# An antibody Fv against ribosomal protein bS6

The target was bS6, a protein of the bacterial small ribosomal subunit. Its site centered on a helix, with a loop, strand residues and a segment near the C terminus alongside.

Target sequence: MPLYEHVMIARQDLSNTQAEGLIEHFGTVLSDNGGKLVDHEYWGVKTMAYKINKNRKGHYAFLRSDAPAPAVHEMERLMRLHDDVMRVLTIKVDEHAELPSVQMQKREERGDRRERR

Starting Fv, heavy chain (HC) and light chain (LC): VH: EVQLQESGPSLVKPSQTLSLTCSVTGDSIARGQWSWIRKFPGNKLEYMGYINSLGTTGYHPSLKSRISITRDTSKNQHYLQLSSVTTEDTATYYCANLLKGYWGEGTLVTVSA VL: DIVLTQSPATLSVTPGDSVSLSCRASQSISSYLHWYQQKSHESPRLLIKYASTLVSGIPSRFSGSGSGTDFTLSINSVETEDFGMYFCQQAYSDPVTFGGGTKLEIK

Structure prediction before any mutation:
Amino acid sequence: MPLYEHVMIARQDLSNTQAEGLIEHFGTVLSDNGGKLVDHEYWGVKTMAYKINKNRKGHYAFLRSDAPAPAVHEMERLMRLHDDVMRVLTIKVDEHAELPSVQMQKREERGDRRERR
Amino acid sequence: EVQLQESGPSLVKPSQTLSLTCSVTGDSIARGQWSWIRKFPGNKLEYMGYINSLGTTGYHPSLKSRISITRDTSKNQHYLQLSSVTTEDTATYYCANLLKGYWGEGTLVTVSA
Amino acid sequence: DIVLTQSPATLSVTPGDSVSLSCRASQSISSYLHWYQQKSHESPRLLIKYASTLVSGIPSRFSGSGSGTDFTLSINSVETEDFGMYFCQQAYSDPVTFGGGTKLEIK
């Protein structure tokens, strides 16, 4: 099946539990429509390039999917209708990027040093 | 198949620190939100707290002064420490990933002199 | 903390009956409400997420409805394996909280 990568941005004032719950919810939307959420990374609250409704920050999530286009379209449709999702970007790819991403690699390095103490 | 397994002592004396380990197989604790829940006698469930992929923790306010949740991603384990326990901390302790619906089998911990 | 009040505390029924279990939140939680089943000596099992989404592998006789403050778990034609405890859980705000439970028992 085709491979996709997605960035989802959720509104800043959600709890971490709510934001991470959206990832799992939309993963279920993919599987219910014949696709699969292969992997994901939750990047936490990050600053956006532009304000949306006077907000400069949002919860960022990176998703990797292996799904037929109709499943991706349904997930995107539901994301765009969701009150707590501010933005979704999807690209079709030939192969998924390696995980952990550069974002998580830098964070893991700091965490590993602290835990080793 | 994802499995979560709690381990640790079943009997702890008052004023001691309760330490439990959750071992996870079939999924990585480096992603997602991993939590501890306890069930008191009388079937009351209490969410104790979580640790997530960023290492961020969130604790129940009533436990904040006594609780620590940590993890070791290389062992795929996360840990609960609850200090200064009393008999009121007697409960069955579960590790879980509530967002995915994963629960461990639970381990009964009795706090008794 | 968001308080979830479940009613009734105990529900006695005969297999084949259809039942509804109530969960009421102390404030609006939108649809961030999940339902669990816990049988004796077992871990909780997720049945319904986000008020109405049936979890894969859960029998279709289970359904959920509601939003805001009032939520219902329905079991159409109770089977003998359905007896046990049922809990609601909100994921709207921290801390996550559970309802006090409804015991479904055989009449």

Numbering runs sequentially along each chain, not by an antibody scheme, and residues without an HC or LC label belong to the target. All structures and binding effects were computed, not measured. Each mutant was compared with the parent, the best design up to that point.

## The helix from Asn16 to Thr28

HC p.Tyr50Arg likely made the Fv a much looser binder than the parent. HC Tyr50 had hydrogen-bonded to Asn16, whereas the mutant yielded no reliable model of the complex. A flexible, charged arginine may be a poor substitute for a rigid ring that holds its hydroxyl in place.

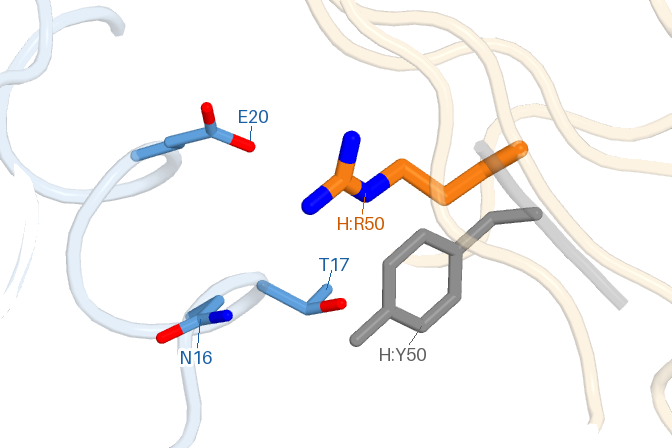
HC p.Tyr50Arg near Asn16, Thr17 and Glu20, with the old side chain gray, the new one orange and target residues blue. Here and below, any dashes link polar atoms that lie close in one sampled model; a bond that most other predictions lack is treated as absent in the text.

For HC p.Leu99Phe, predicted binding held about level. The leucine had rested against Glu20 and Gly21, and the phenylalanine lay across Thr17, Gly21 and Glu24. Glu20 lost its hydrogen bonds to HC Gln33 and HC Asn52 but bonded to HC Ser53 instead, suggesting an even exchange. The substitution was not kept.

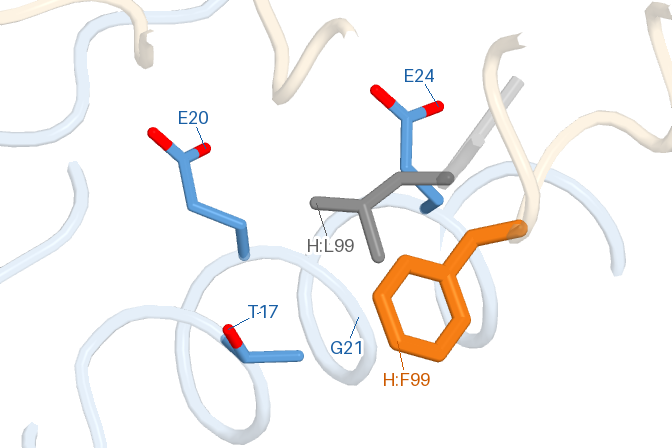
HC p.Leu99Phe with Thr17, Glu20, Gly21 and Glu24.

With HC p.Gln33Leu + LC p.Tyr32Lys, the modelled complex seemed far more loosely bound. HC Gln33 had hydrogen-bonded to Thr17 and Glu20, while LC Tyr32 had lain against Gln18 and bonded to Asp84. Leucine cannot make side-chain hydrogen bonds and lysine lacks a ring, but no dependable structure emerged, and this mutant could not apportion the loss.

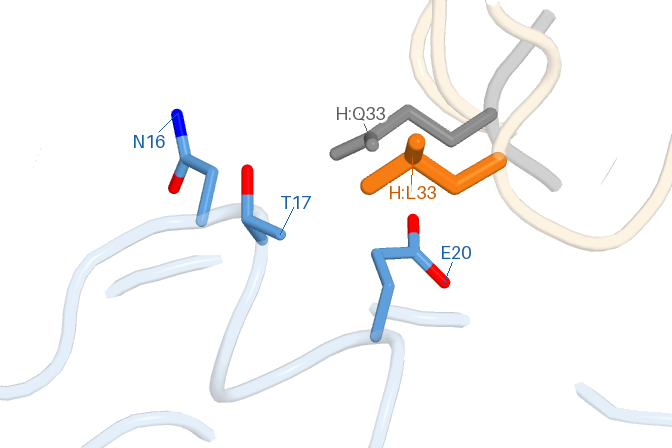
HC p.Gln33Leu with Asn16, Thr17 and Glu20.

LC p.Tyr50Trp was probably indistinguishable from the parent in predicted affinity. The tyrosine had hydrogen-bonded to the Gly21 backbone and leaned on His25; tryptophan gave up the bond and covered both residues. Its broader ring may have compensated, since glycine leaves the helix surface open. Tyrosine was retained.

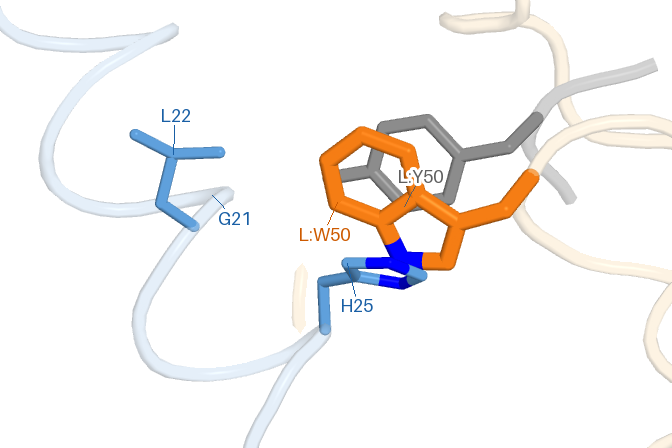
LC p.Tyr50Trp with Gly21, Leu22 and His25.

HC p.Leu99Tyr + LC p.Tyr92Thr was predicted to make a much looser binder. The parent's contacts, from HC Leu99 to Glu20 and Gly21 and from the LC Tyr92 backbone to Gln18, gave way to an uncertain placement of the Fv. Because phenylalanine had been tolerated at HC 99, the added hydroxyl or the loss of the LC ring seemed likelier causes than aromatic bulk alone.

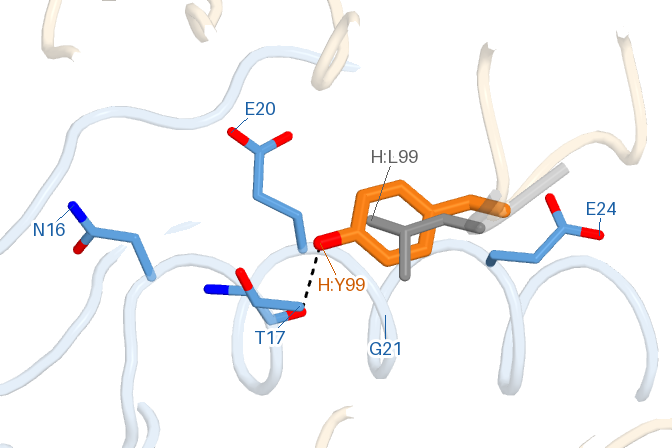
HC p.Leu99Tyr with Asn16, Thr17, Glu20, Gly21 and Glu24.

## The strand residues and the neighboring helix

For HC p.Leu54Val, the computed consequence was weaker binding. Leucine in this CDR-H2 position had reached Tyr42, Trp43, Met104 and Arg107, but valine touched only Met104. The shorter side chain apparently fell short of the aromatic patch on the strand.

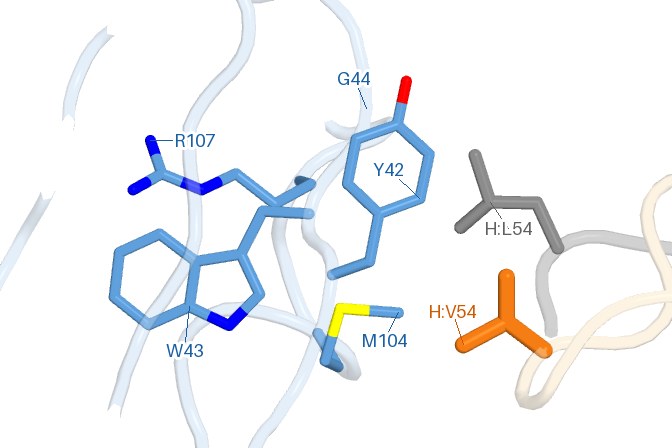
HC p.Leu54Val with Tyr42, Trp43, Gly44, Met104 and Arg107.

With HC p.Gln33Arg, the complex seemed much more loosely bound in the prediction. The glutamine had linked Thr17 and Glu20, and no credible binding mode was found without it. Although arginine complements glutamate in charge, its length may suit this position less well than a compact, neutral amide.

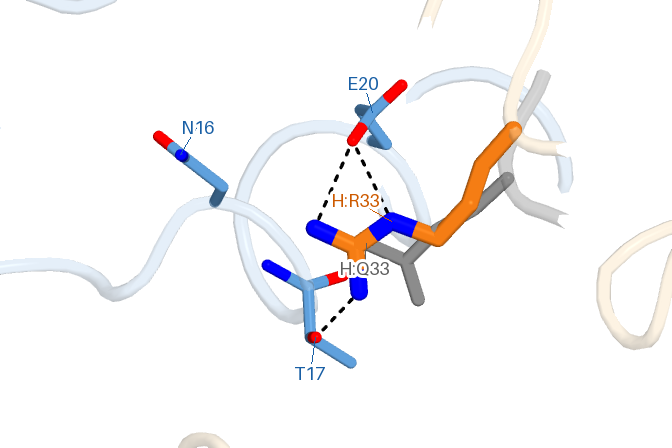
HC p.Gln33Arg with Asn16, Thr17 and Glu20.

HC p.Arg31Lys + LC p.Tyr50Gln probably bound more loosely than the parent, as modelled. HC Lys31 preserved the salt bridge to Asp39 but not arginine's packing against Asp39 and His40. LC Gln50 still met His25 but lost the Gly21 bond, and the hydrogen bond from LC Asp94 to Thr17 also disappeared. Each substitution removed a broad, flat group, so either could have contributed.

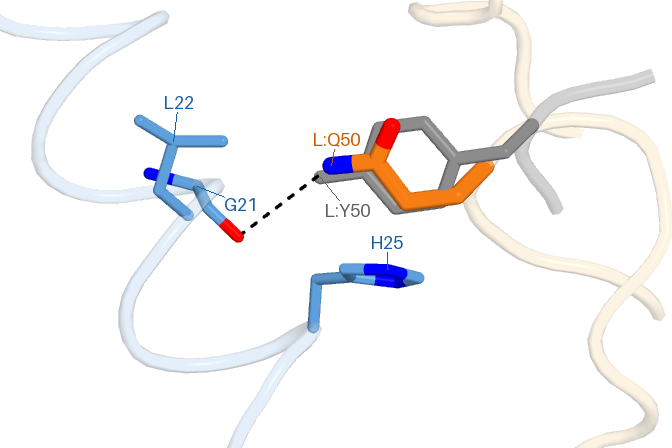
LC p.Tyr50Gln with Gly21, Leu22 and His25.

## CDR-L3 and CDR-H2

LC p.Asp94Phe was expected to make the Fv a far looser binder. The aspartate had accepted a hydrogen bond from Thr17, and the mutant could not be placed with confidence. The first turn of a helix exposes backbone NH groups, which plausibly favored a small carboxylate over a nonpolar ring.

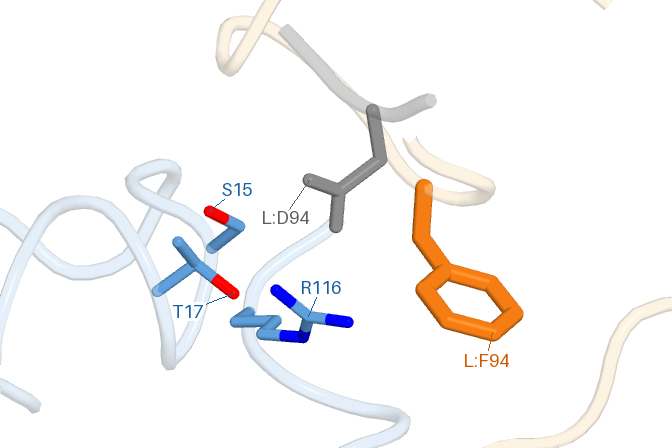
LC p.Asp94Phe with Ser15, Thr17 and Arg116.

For LC p.Pro95Leu, predicted binding improved greatly, and this mutant became the parent. Neither proline nor leucine made a persistent contact with the target. Nearby, LC Tyr92 moved its backbone hydrogen bond from Gln18 to Ser15 and settled against Gln18, while HC Ser53 replaced HC Gln33 as a partner of Glu20. Removing proline's backbone constraint may have let CDR-L3 fit the start of the helix better.

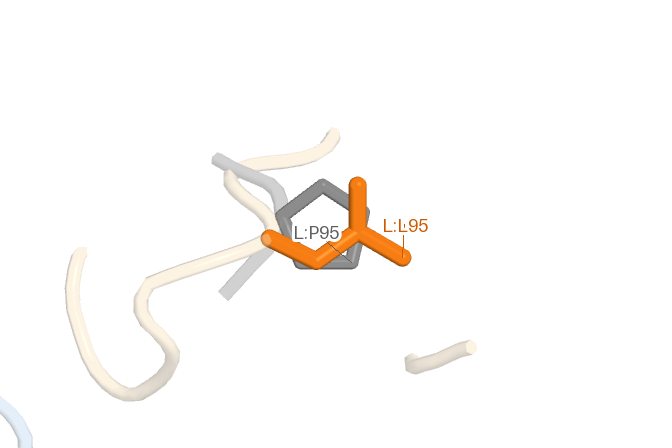
LC p.Pro95Leu, with no target residue near enough to be drawn.

With HC p.Leu54Phe + LC p.Ser93Gly, the modelled complex seemed far more loosely bound than the new parent. HC Phe54 kept Trp43 and reached Arg107, but left the leucine's other partners, Tyr42 and Met104. LC 93 only grazed Ser15 and Thr17 as either residue, yet LC Asp94 lost its packing against Asn16. Glycine may have made the loop too flexible.

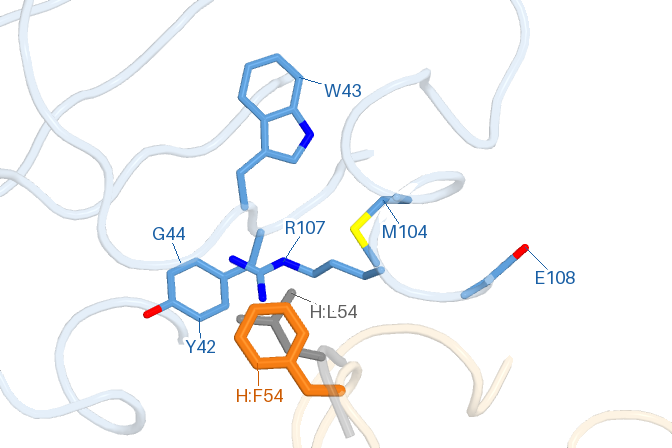
HC p.Leu54Phe from the double mutant, with Tyr42, Trp43, Gly44, Met104, Arg107 and Glu108.

HC p.Leu54Phe alone was probably looser than the parent, by computation. Here the ring retained Tyr42, Trp43 and Met104 and added Arg107, although LC Asp94 drew away from Ser15. The local contacts did not explain the decline. It was milder than in the double mutant, implying that LC Gly93 had added to that loss.

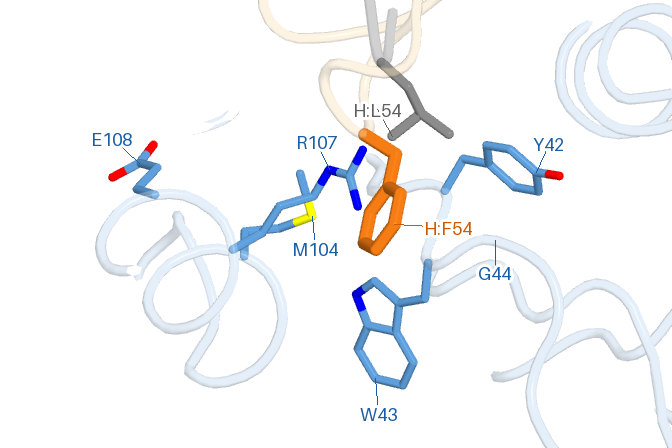
HC p.Leu54Phe alone, with Tyr42, Trp43, Gly44, Met104, Arg107 and Glu108.

## The acidic residues and their surroundings

HC p.Gln33Arg + HC p.Leu54Gly likely made a much looser binder than the parent. HC Arg33 kept the Thr17 contacts and formed a salt bridge with Glu20, but the hydrogen bonds from HC Tyr50 to Asn16 and from HC Ser53 to Glu20 vanished. HC Gly54 abandoned Tyr42 and Trp43 and merely brushed Met104, Arg107 and Glu108. The new charge pair apparently could not offset these losses.

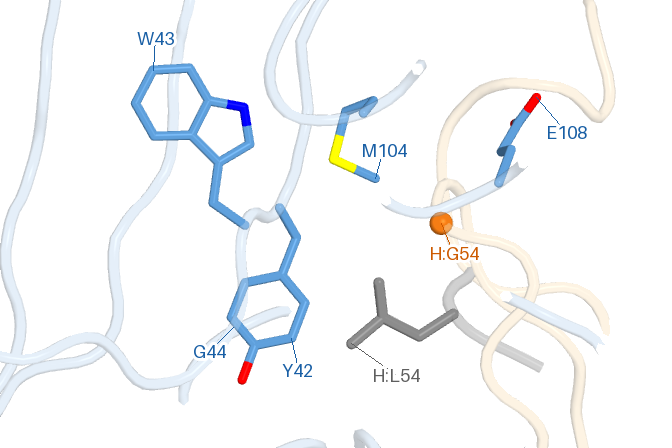
HC p.Leu54Gly with Tyr42, Trp43, Gly44, Met104 and Glu108.

For HC p.Gly32Gln + LC p.Asp94Arg, predicted binding worsened sharply. HC Gly32 had only skimmed Glu20, whereas in this parent LC Asp94 nestled against Ser15 and Asn16 and bonded to the Asn16 and Thr17 backbone and to the Thr17 side chain. No trustworthy complex was obtained. Arginine would be ill suited to the partial positive charge at a helix N terminus, though crowding by the glutamine could also have mattered.

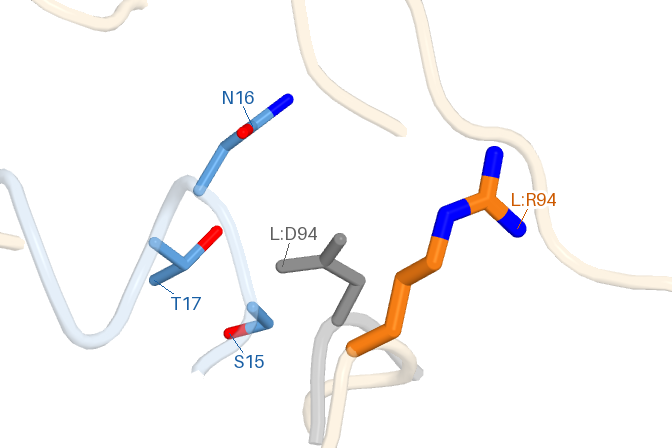
LC p.Asp94Arg with Ser15, Asn16 and Thr17.

With LC p.Tyr32Lys alone, the computed complex seemed much more loosely bound. Lysine still lay against Gln18 and turned the hydrogen bond with Asp84 into a salt bridge. An exposed ion pair competes with water, and this one may not have repaid the loss of a rigid aromatic ring.

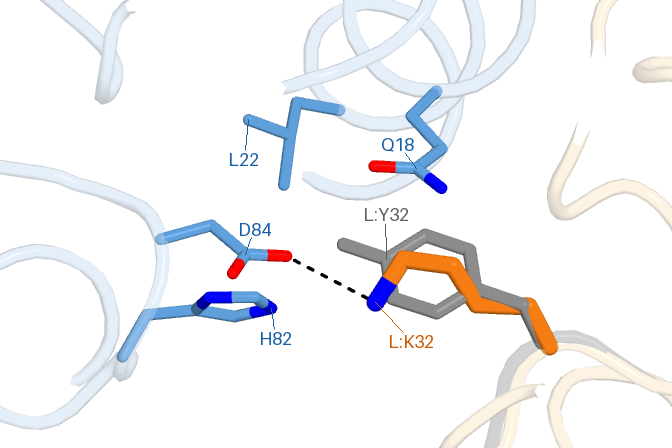
LC p.Tyr32Lys with Gln18, Leu22, His82 and Asp84.

## CDR-H2 at Tyr42 and Trp43

HC p.Leu54Arg was probably indistinguishable from the parent in modelled affinity. Arginine lost the leucine's contact with Met104, stayed against Tyr42 and Trp43, and hydrogen-bonded to the Trp43 backbone. Its aliphatic stem and polar tip seemed together to match what leucine had offered, and the parent was unchanged.

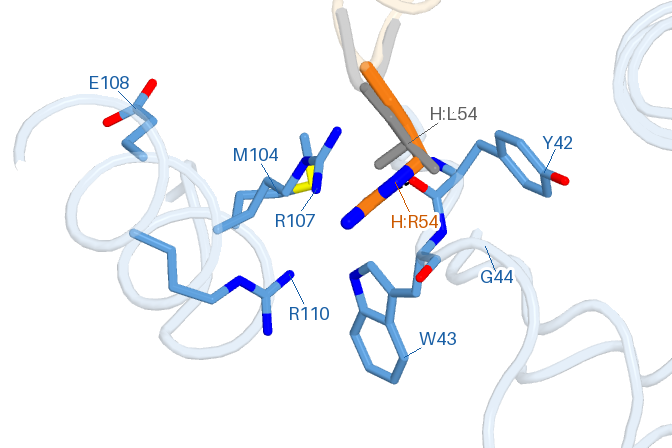
HC p.Leu54Arg with Tyr42, Trp43, Gly44, Met104, Arg107, Glu108 and Arg110.

HC p.Leu54Arg + HC p.Gly58Tyr was predicted to make a tighter binder, and both substitutions were kept. HC Arg54 again gave up Met104, now bonding to the backbones of both Tyr42 and Trp43 while lying against them. HC 58 made no lasting target contact as glycine or tyrosine, and LC Asp94 lost its packing against Ser15 and Asn16. Since the arginine alone had been neutral, the gain seemed to require the tyrosine, perhaps through stiffening of CDR-H2; the tyrosine was never tested by itself.

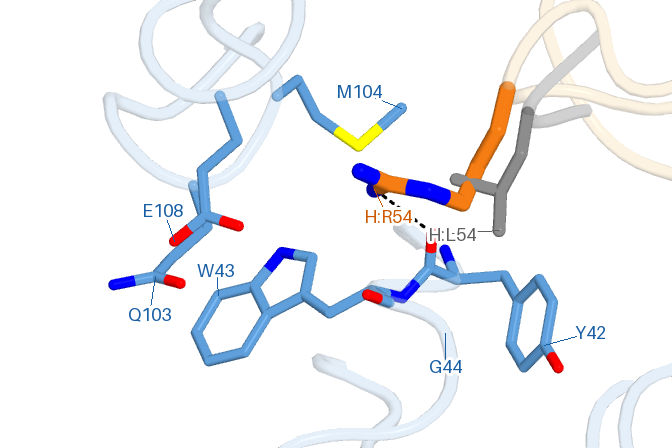
HC p.Leu54Arg from the double mutant, with Tyr42, Trp43, Gly44, Gln103, Met104 and Glu108.

## The whole interface

The best design carried HC p.Leu54Arg + HC p.Gly58Tyr + LC p.Pro95Leu. It had a confidently modelled interface and was predicted to bind far better than the starting Fv.

Final sequence: VH: EVQLQESGPSLVKPSQTLSLTCSVTGDSIARGQWSWIRKFPGNKLEYMGYINSRGTTYYHPSLKSRISITRDTSKNQHYLQLSSVTTEDTATYYCANLLKGYWGEGTLVTVSA VL: DIVLTQSPATLSVTPGDSVSLSCRASQSISSYLHWYQQKSHESPRLLIKYASTLVSGIPSRFSGSGSGTDFTLSINSVETEDFGMYFCQQAYSDLVTFGGGTKLEIK

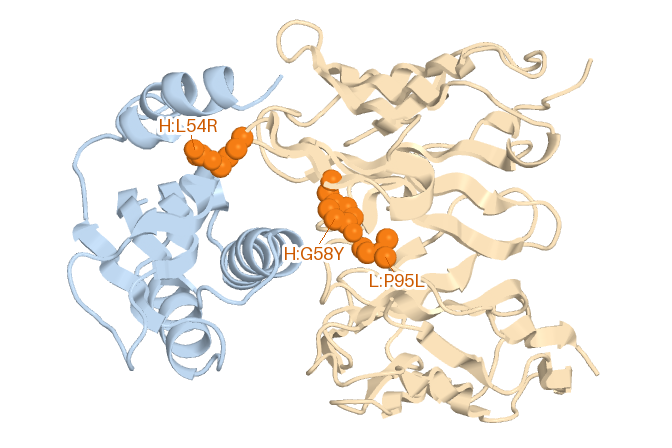
The final complex, with the target pale blue, the Fv pale orange and side chains that differ from the start as orange spheres.

The predictions favored precise polar partners at the start of the helix: a small acid at LC 94 for the Asn16 and Thr17 backbone, tyrosine at HC 50 for Asn16, and amides at HC 33 and HC 52 for Glu20, the former also engaging Thr17. Along the helix they favored tyrosine at LC 32 for Gln18 and Asp84, leucine or phenylalanine at HC 99 over Gly21, and tyrosine or tryptophan at LC 50 beside His25. HC Arg31 with Asp39, HC Lys100 with Glu24 and LC Lys49 with Thr28 completed the interface, though none was varied alone.

At Tyr42 and Trp43, the predictions favored a flexible HC 54 side chain with sufficient reach, leucine or arginine, over valine or phenylalanine. They argued against a bulky replacement for LC Asp94, and against trading the neutral residues at HC 33, HC 50 or LC 32 for positive charges, even beside a target acid. Both predicted gains involved loop positions without steady target contact, LC Leu95 and HC Tyr58, suggesting that the shape of the loops mattered alongside the side chains they presented.